The target is a transcription regulator, histidine kinase sensor-like protein from Desulfovibrionaceae, possibly a single domain of it.

Target sequence: MTLKDLVPEEELVRLQQDLHDRFGLNADIMDGEGHRLFGSTWGNDLCRAIRDDDKGFSAICATAGQMFTQLLKEGEPFVEYCDAGMVRVGVPVVVDGEVIGGVGGCGLVPADEEVDEFAIGMMSGLSEDAIAAKAQTVKPADEARLAEIQAFIAERLKQYLP

Starting minibinder sequence: NNIELTPEHERFMEEGIKRLAKVRTRKESRNFFKELLAKLKAQFGPENPFVDSAGFELFEKSKQ

A model of the two together, with the target as the first chain:
């Protein structure tokens, strides 16, 4: 069974868009092998710029994507961080003890912290000024907000689970 | 232009390494490098090549 077998594709696309629009996430819908099912949604200009920078993507986003995939396989909702200091949130989709996919995203910063501009500068080809300017587009999230995101995902998926 | 490594450069690096050794959390690390960059620019000038090289060296050490 795949995630697309369980949930209509248009609902998955709408969920991805709603996560972006409501919470400012770089939202992801993932299959059971950890591959993104749809194109990217960008919640902020900084993450878009890092993704478009080959060095930054490799050092930051690809590394974080590997960890995200591993955490989904554990079968429980999680919160983790990328090396740019931004939050990653995930909710695995589990049917009969098998993780068939996951929903979540990244691109928020802990409400009591800042984006790690220095680390981004060291790990990417982005200029200090570009990083500082684009960091202003990153939205904060406290623990309550992160829990709200996970609950939103769970509620949207609830009707499709056995 | 070539960077001349001076006793001032060496002292800065020695002090930076000592402070870095006391950093334990992500928040402390972020604050350390923010202050480090500000100090480097103030002491050596923002265009001085040592600013980039010192920042990079301490950042690489922090990943170990």
């Amino acid at each position: 069974m795949t995630l697309k077998d369980l949930v209509p594709e248009e609902e998955l696309v709408r969920l991805q868009q709603d996560l972006h629009d409501r919470f400012g996430l770089n939202a992801d819908i993932m299959d059971g092998e950890g591959h993104r099912l749809f194109g990217s949604t960008w919640g902020n200009d900084l993450c878009r710029a890092i993704r478009d920078d080959d060095k930054g993507f490799s050092a930051i986003c690809a590394t974080a994507g590997q960890m995200f995939t591993q955490l989904l396989k554990e079968g429980e909702p999680f919160v983790e961080y990328c090396d740019a200091g931004m939050v990653r949130v995930g909710v695995p989709v589990v049917v009969d003890g098998e993780v068939i996919g996951g929903v979540g995203g990244c691109g928020l910063v802990p409400a009591d912290e800042e984006v790690d501009e220095f680390a981004i500068g060291m790990m990417s080809g982005l200029s200090e000024d570009a990083i500082a300017a684009k960091a202003q587009t990153v939205k904060p999230a406290d623990e309550a907000r992160l829990a709200e995101i996970q609950a939103f995902i769970a509620e949207r998926l609830k009707q499709y689970l056995p | 232009n070539n960077i001349e490594l001076t006793p001032e450069h060496e002292r800065f690096m020695e002090e930076g390494i000592k402070r870095l050794a006391k950093v334990r959390t992500r928040k402390e690390s972020r604050n350390f490098f923010k202050e480090l960059l500000a100090k480097l620019k103030a002491q050596f000038g923002p265009e001085n090549p040592f600013v980039d090289s010192a920042g990079f060296e301490l950042f690489e050490k922090s990943k170990q």

All structures and binding effects described here are computed predictions, and none has been tested by experiment.

The K63R mutant is expected to bind about as well as the starting design, our reference. In the binder's helix 3, K63 has no steady contact with the target, while arginine just grazes target D83 and M123. The positive charge is kept, and the added reach apparently gains too little to matter. The reference stays.

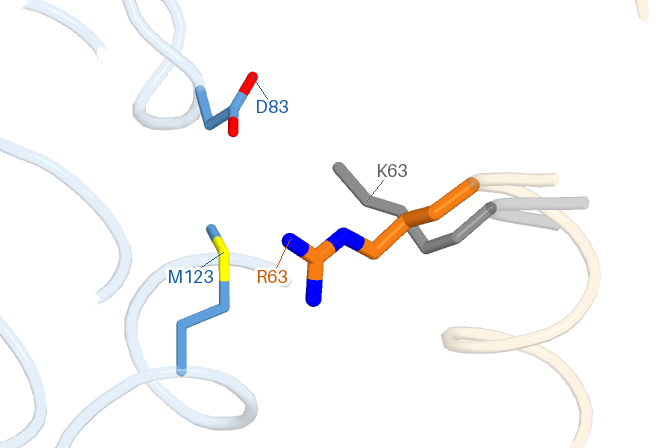
K63R near target D83 and M123, with the old side chain in gray, the new one in orange and target residues in blue. Only one of the repeated predictions is pictured each time, with dashes for its possible hydrogen bonds; some don't hold up in repeat predictions, and the text doesn't count them.

With F33V, the design is less likely to bind, by the model. F33, in binder helix 2, rests against target F118, pairing two aromatic rings. With valine there, the binder has no reliable predicted placement. A short, branched side chain probably cannot cover the same surface, and F33 is retained.

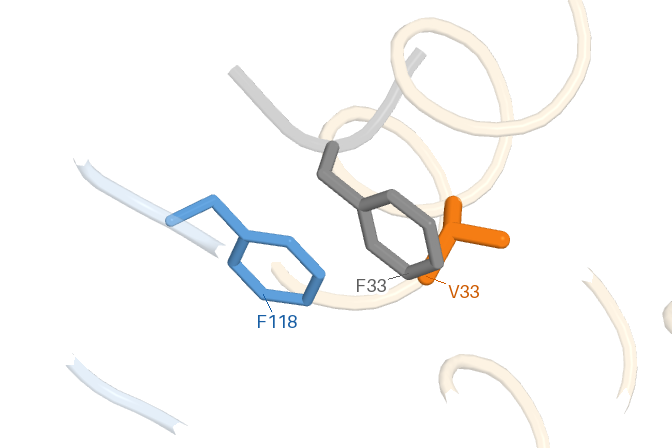
F33V beside target F118.

L37W is expected to be a weaker binder and is set aside. One turn further along helix 2, L37 lightly brushes target F118 and E128. Tryptophan leaves the model unsure how the proteins fit together, perhaps because its large double ring crowds this spot.

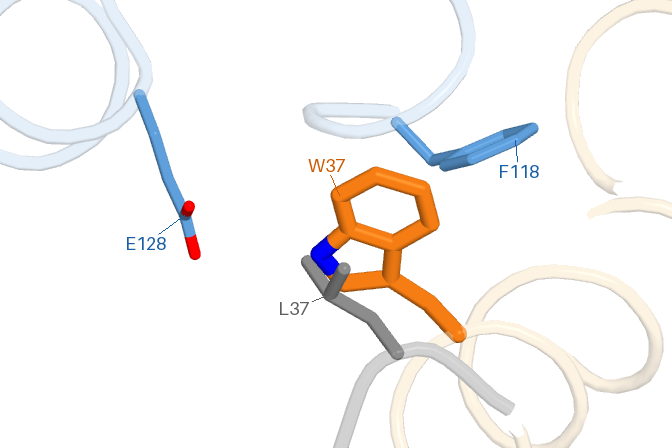
L37W with target F118 and E128.

L37V leaves the predicted likelihood of binding about where it was. Valine settles against target F118, where leucine makes only glancing contact with F118 and E128. A smaller side chain evidently fits, but the contact brings no clear advantage, so the reference keeps leucine.

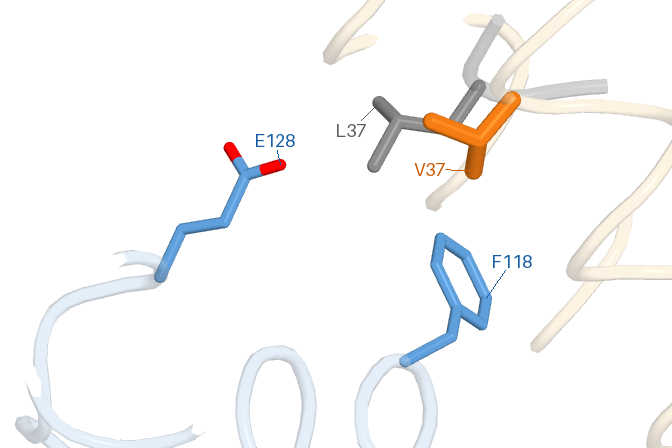
L37V with target F118 and E128.

The model makes F59Y less likely to bind. From helix 3, binder F59 lies across a hydrophobic patch formed by target F118, A119, M122 and M123. Tyrosine adds only a hydroxyl, yet no dependable binding arrangement emerges. Burying that polar group without a hydrogen-bond partner would be costly, which may explain the result. F59 stays.

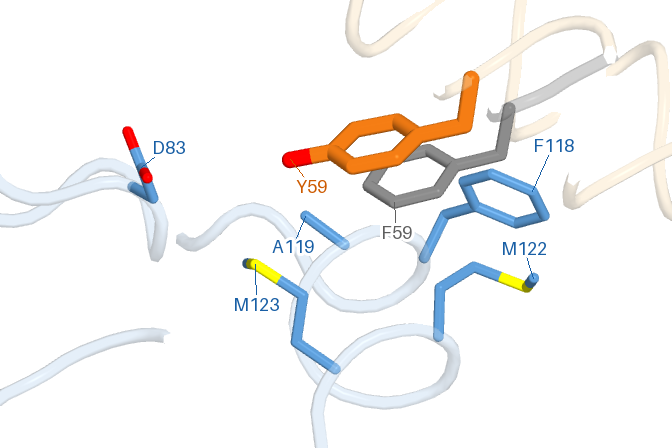
F59Y among target D83, F118, A119, M122 and M123.

F33W gives what is expected to be a weaker binder, and it is dropped. The phenylalanine's contact with target F118 gives way to an uncertain complex. Since both valine and tryptophan fall short, the position seems to need a particular size and shape as well as hydrophobicity.

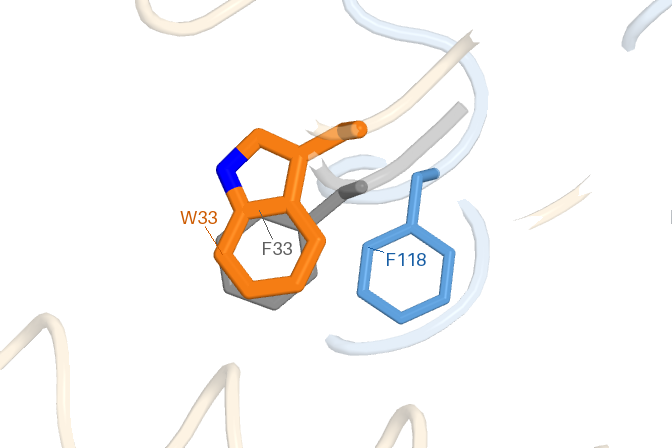
F33W beside target F118.

For R30K, the expected binding strength is essentially unchanged. R30, in binder helix 2, lies along the acidic target loop at E113, E114 and D116, forming a salt bridge with E113. Lysine keeps that bridge and the D116 contact, and hydrogen-bonds to the backbone of E114. Either long, positive side chain appears to suit the loop, and the reference retains arginine.

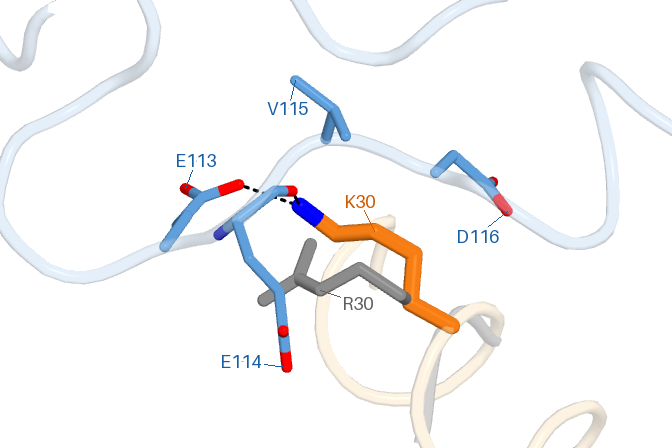
R30K alongside target E113, E114, V115 and D116.

The combination L37Q+K41R+K63R is expected to be a stronger binder. In helix 2, Q37 sits against target F118, which leucine only skims, and R41 preserves the salt bridge that lysine makes with target E128. In helix 3, R63 now leans on target M123, where lysine has no lasting contact.

Glutamine can offer its methylene groups to a ring while leaving its amide exposed to water, and arginine can pair with a carboxylate through two hydrogen bonds. Either might help, but we cannot credit one mutation, and K63R alone made little difference. This mutant becomes the reference, carrying all three forward.

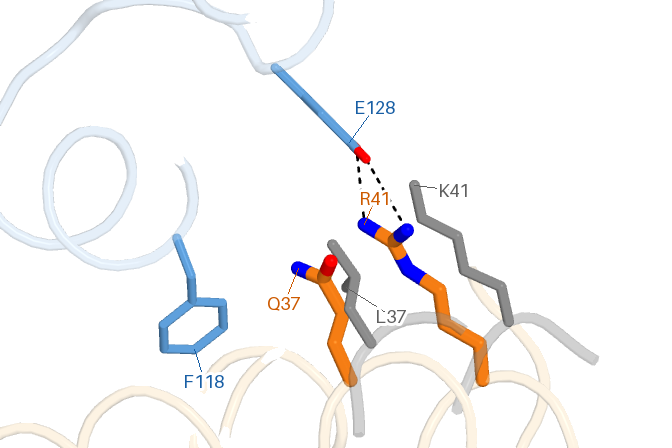
L37Q and K41R with target F118 and E128.

Against this new reference, Q37M is less likely to bind, by the model. Both glutamine and methionine lie against target F118, so the contacts do not explain the difference. Glutamine's polar tip may be useful between that ring and the charged E128 nearby. Q37 remains.

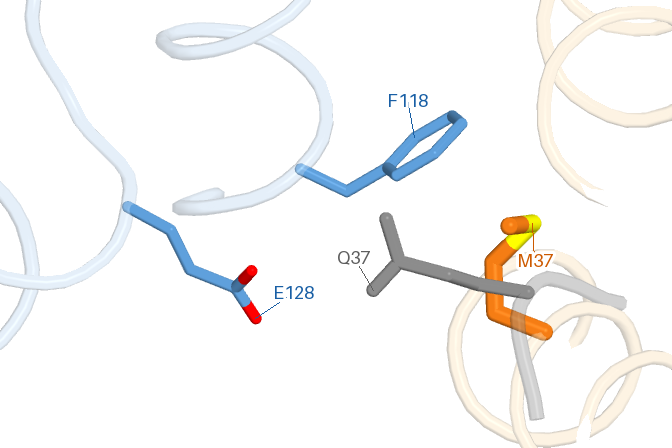
Q37M with target F118 and E128.

F59Y, now made in the updated reference, is expected to be a much weaker binder. Phenylalanine still covers target F118, A119, M122 and M123, and tyrosine again prevents a convincing placement. Seeing this in two backgrounds supports the inference that the patch has no place for the hydroxyl. The mutation is discarded.

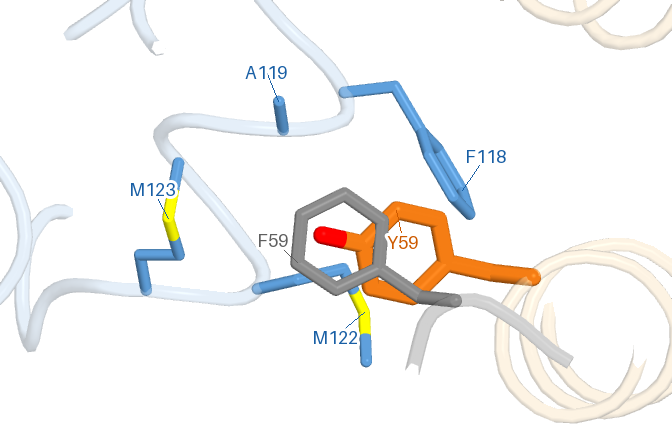
F59Y facing target F118, A119, M122 and M123.

S53Y makes the design more likely to bind, by the model. Neither serine nor tyrosine at this helix 3 position touches the target consistently, so direct contacts offer no explanation. The larger ring might improve packing within the binder and steady the helix carrying F56 and F59. Y53 joins the reference.

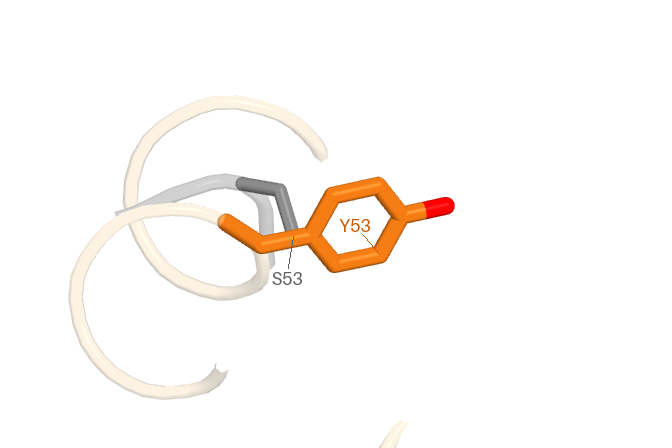
S53Y, with no target residue close enough to be drawn.

A far weaker binder is expected from R26T. R26 extends from binder helix 2 to lie against Y81, on a target strand, and with threonine the model cannot settle on a complex. Arginine's long chain and flat, charged end suit an aromatic neighbor, and threonine probably lacks the reach to replace them. R26 is kept.

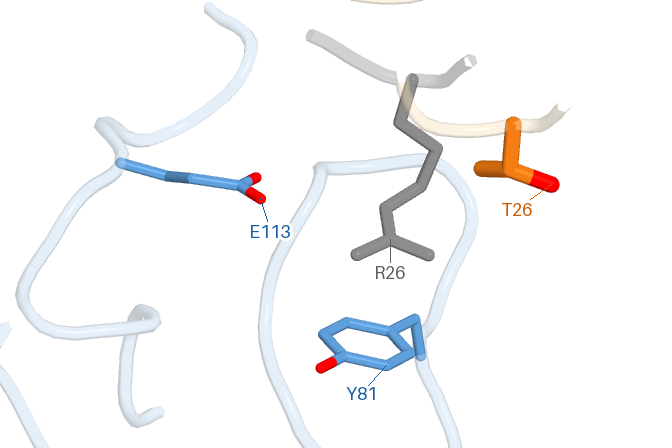
R26T near target Y81 and E113.

By the model, F33Y is much less likely to bind. The original ring meets target F118, whereas the tyrosine version has no trustworthy bound structure. Even an added hydroxyl seems to upset the fit, through its bulk or its polarity. F33 stays, having fared better than smaller, larger and more polar replacements.

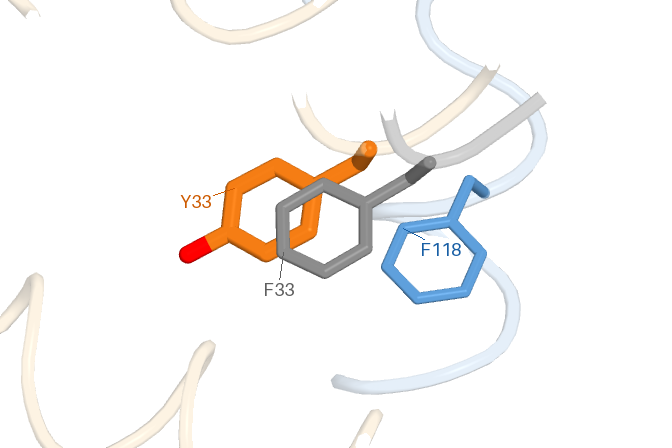
F33Y beside target F118.

The K34P mutant is expected to be a far weaker binder and is not carried forward. Binder K34 forms a salt bridge with target E114, while proline leaves the docking uncertain. Proline removes the charge, but it also lacks the backbone NH that a helix needs and may distort helix 2 right beside F33. This mutant cannot separate the two effects.

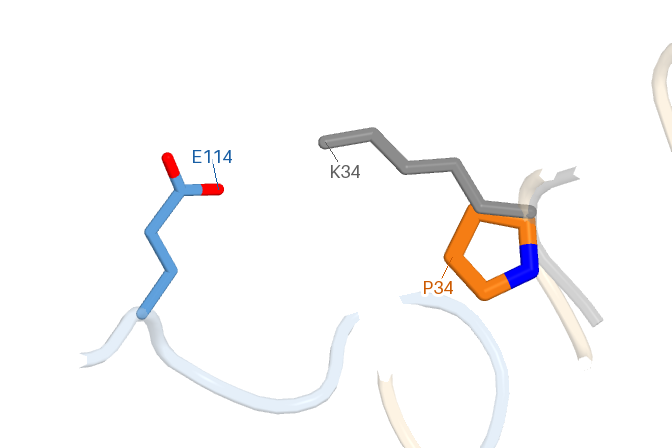
K34P near target E114.

R26K is far less likely to bind, by the model. Lysine forms a salt bridge with target D83 but loses arginine's contact with Y81. The swap that is tolerated at position 30 is costly here, suggesting that arginine's flat guanidinium group matters beyond its charge. The reference is unchanged.

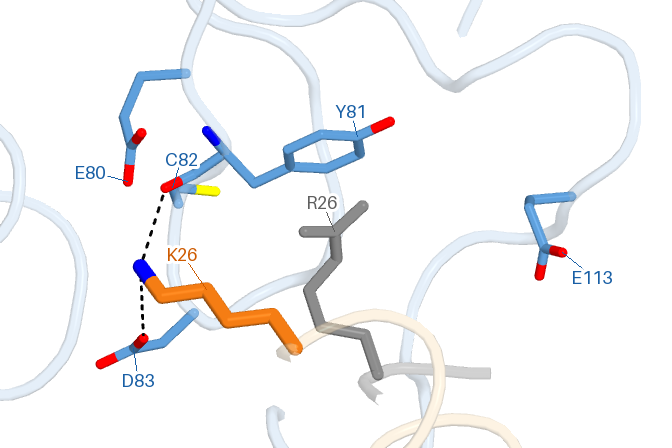
R26K with target E80, Y81, C82, D83 and E113.

With N31L, we have a design expected to be a stronger binder. Position 31, in helix 2, makes no persistent target contact as either asparagine or leucine, but binder K27, a turn away, now rests against target E113. Leucine favors a helix more than asparagine does, so it may steady this stretch and help present its basic residues to the acidic loop. This mutant becomes the reference.

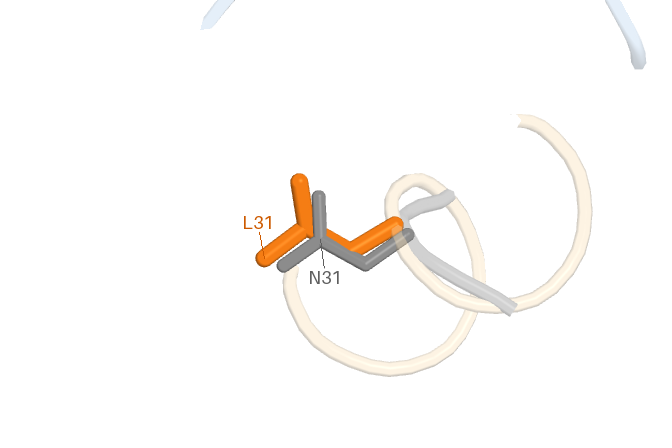
N31L, with no target residue near enough to be shown.

F59M makes binding much less likely, by the model. Phenylalanine spans target F118, A119, M122 and M123, but methionine yields no well-defined complex. Although hydrophobic, it is narrow and flexible. Together with the tyrosine results, this suggests that the patch needs a broad, rigid, wholly nonpolar side chain. F59 is retained.

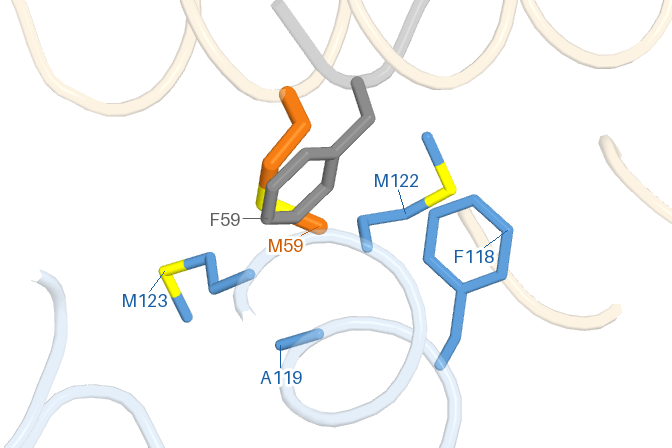
F59M facing target F118, A119, M122 and M123.

R26H is expected to be a much weaker binder. In the current reference, R26 lies against target Y81, hydrogen-bonds to the backbone of C82 and forms a salt bridge with D83. Histidine, shorter and mostly uncharged at neutral pH, keeps only the Y81 contact. Lysine supplies the charge and histidine the flat surface, but apparently only arginine supplies both, and it stays.

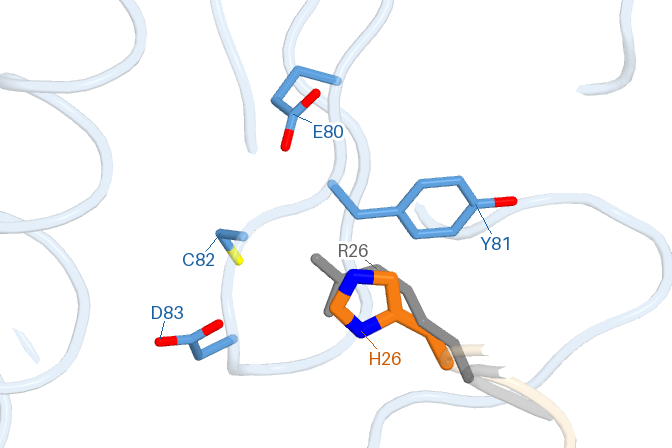
R26H with target E80, Y81, C82 and D83.

The best design overall is therefore N31L+L37Q+K41R+S53Y+K63R. It has a confidently modeled interface and is expected to be a far stronger binder than the starting design.

Final sequence: NNIELTPEHERFMEEGIKRLAKVRTRKESRLFFKELQAKLRAQFGPENPFVDYAGFELFEKSRQ

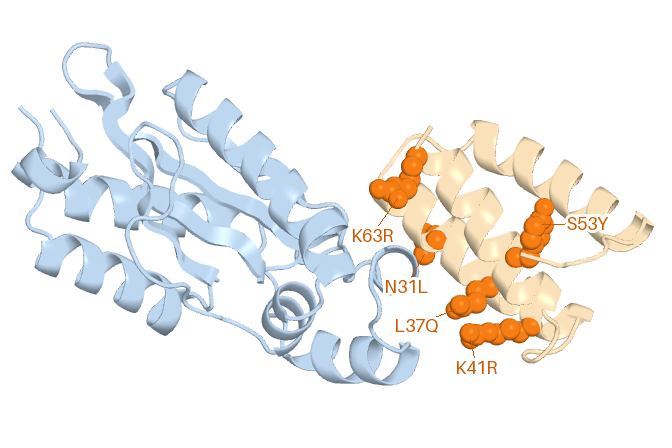
The whole final complex, with the target in pale blue, the binder in pale orange and side chains that differ from the start as orange spheres.

For this target, the predictions favor a closely fitted nonpolar center. Binder F33 meets target F118, while F59 covers F118, A119, M122 and M123, and phenylalanine is preferred to every alternative tried at both positions. Binder F56 also lies against target M122, though it was never varied. At position 37, beside target F118, glutamine is favored over methionine, and tryptophan is best avoided.

Around that center, the predictions favor long, positive side chains. Binder position 26 calls specifically for arginine, to engage target Y81, C82 and D83. Position 30 accepts arginine or lysine against the acidic loop of E113, E114 and D116, with binder K27 alongside, and a basic residue at position 41 pairs with target E128. Binder K34 and R63 make no steady contact in the final complex, so their direct roles are less certain.

Away from the target, the predictions favor L31 and Y53, possibly because they support the binder's helices. They argue against proline within helix 2, against adding a hydroxyl to F33 or F59, and against assuming that a chemically similar residue can stand in for R26, F33 or F59.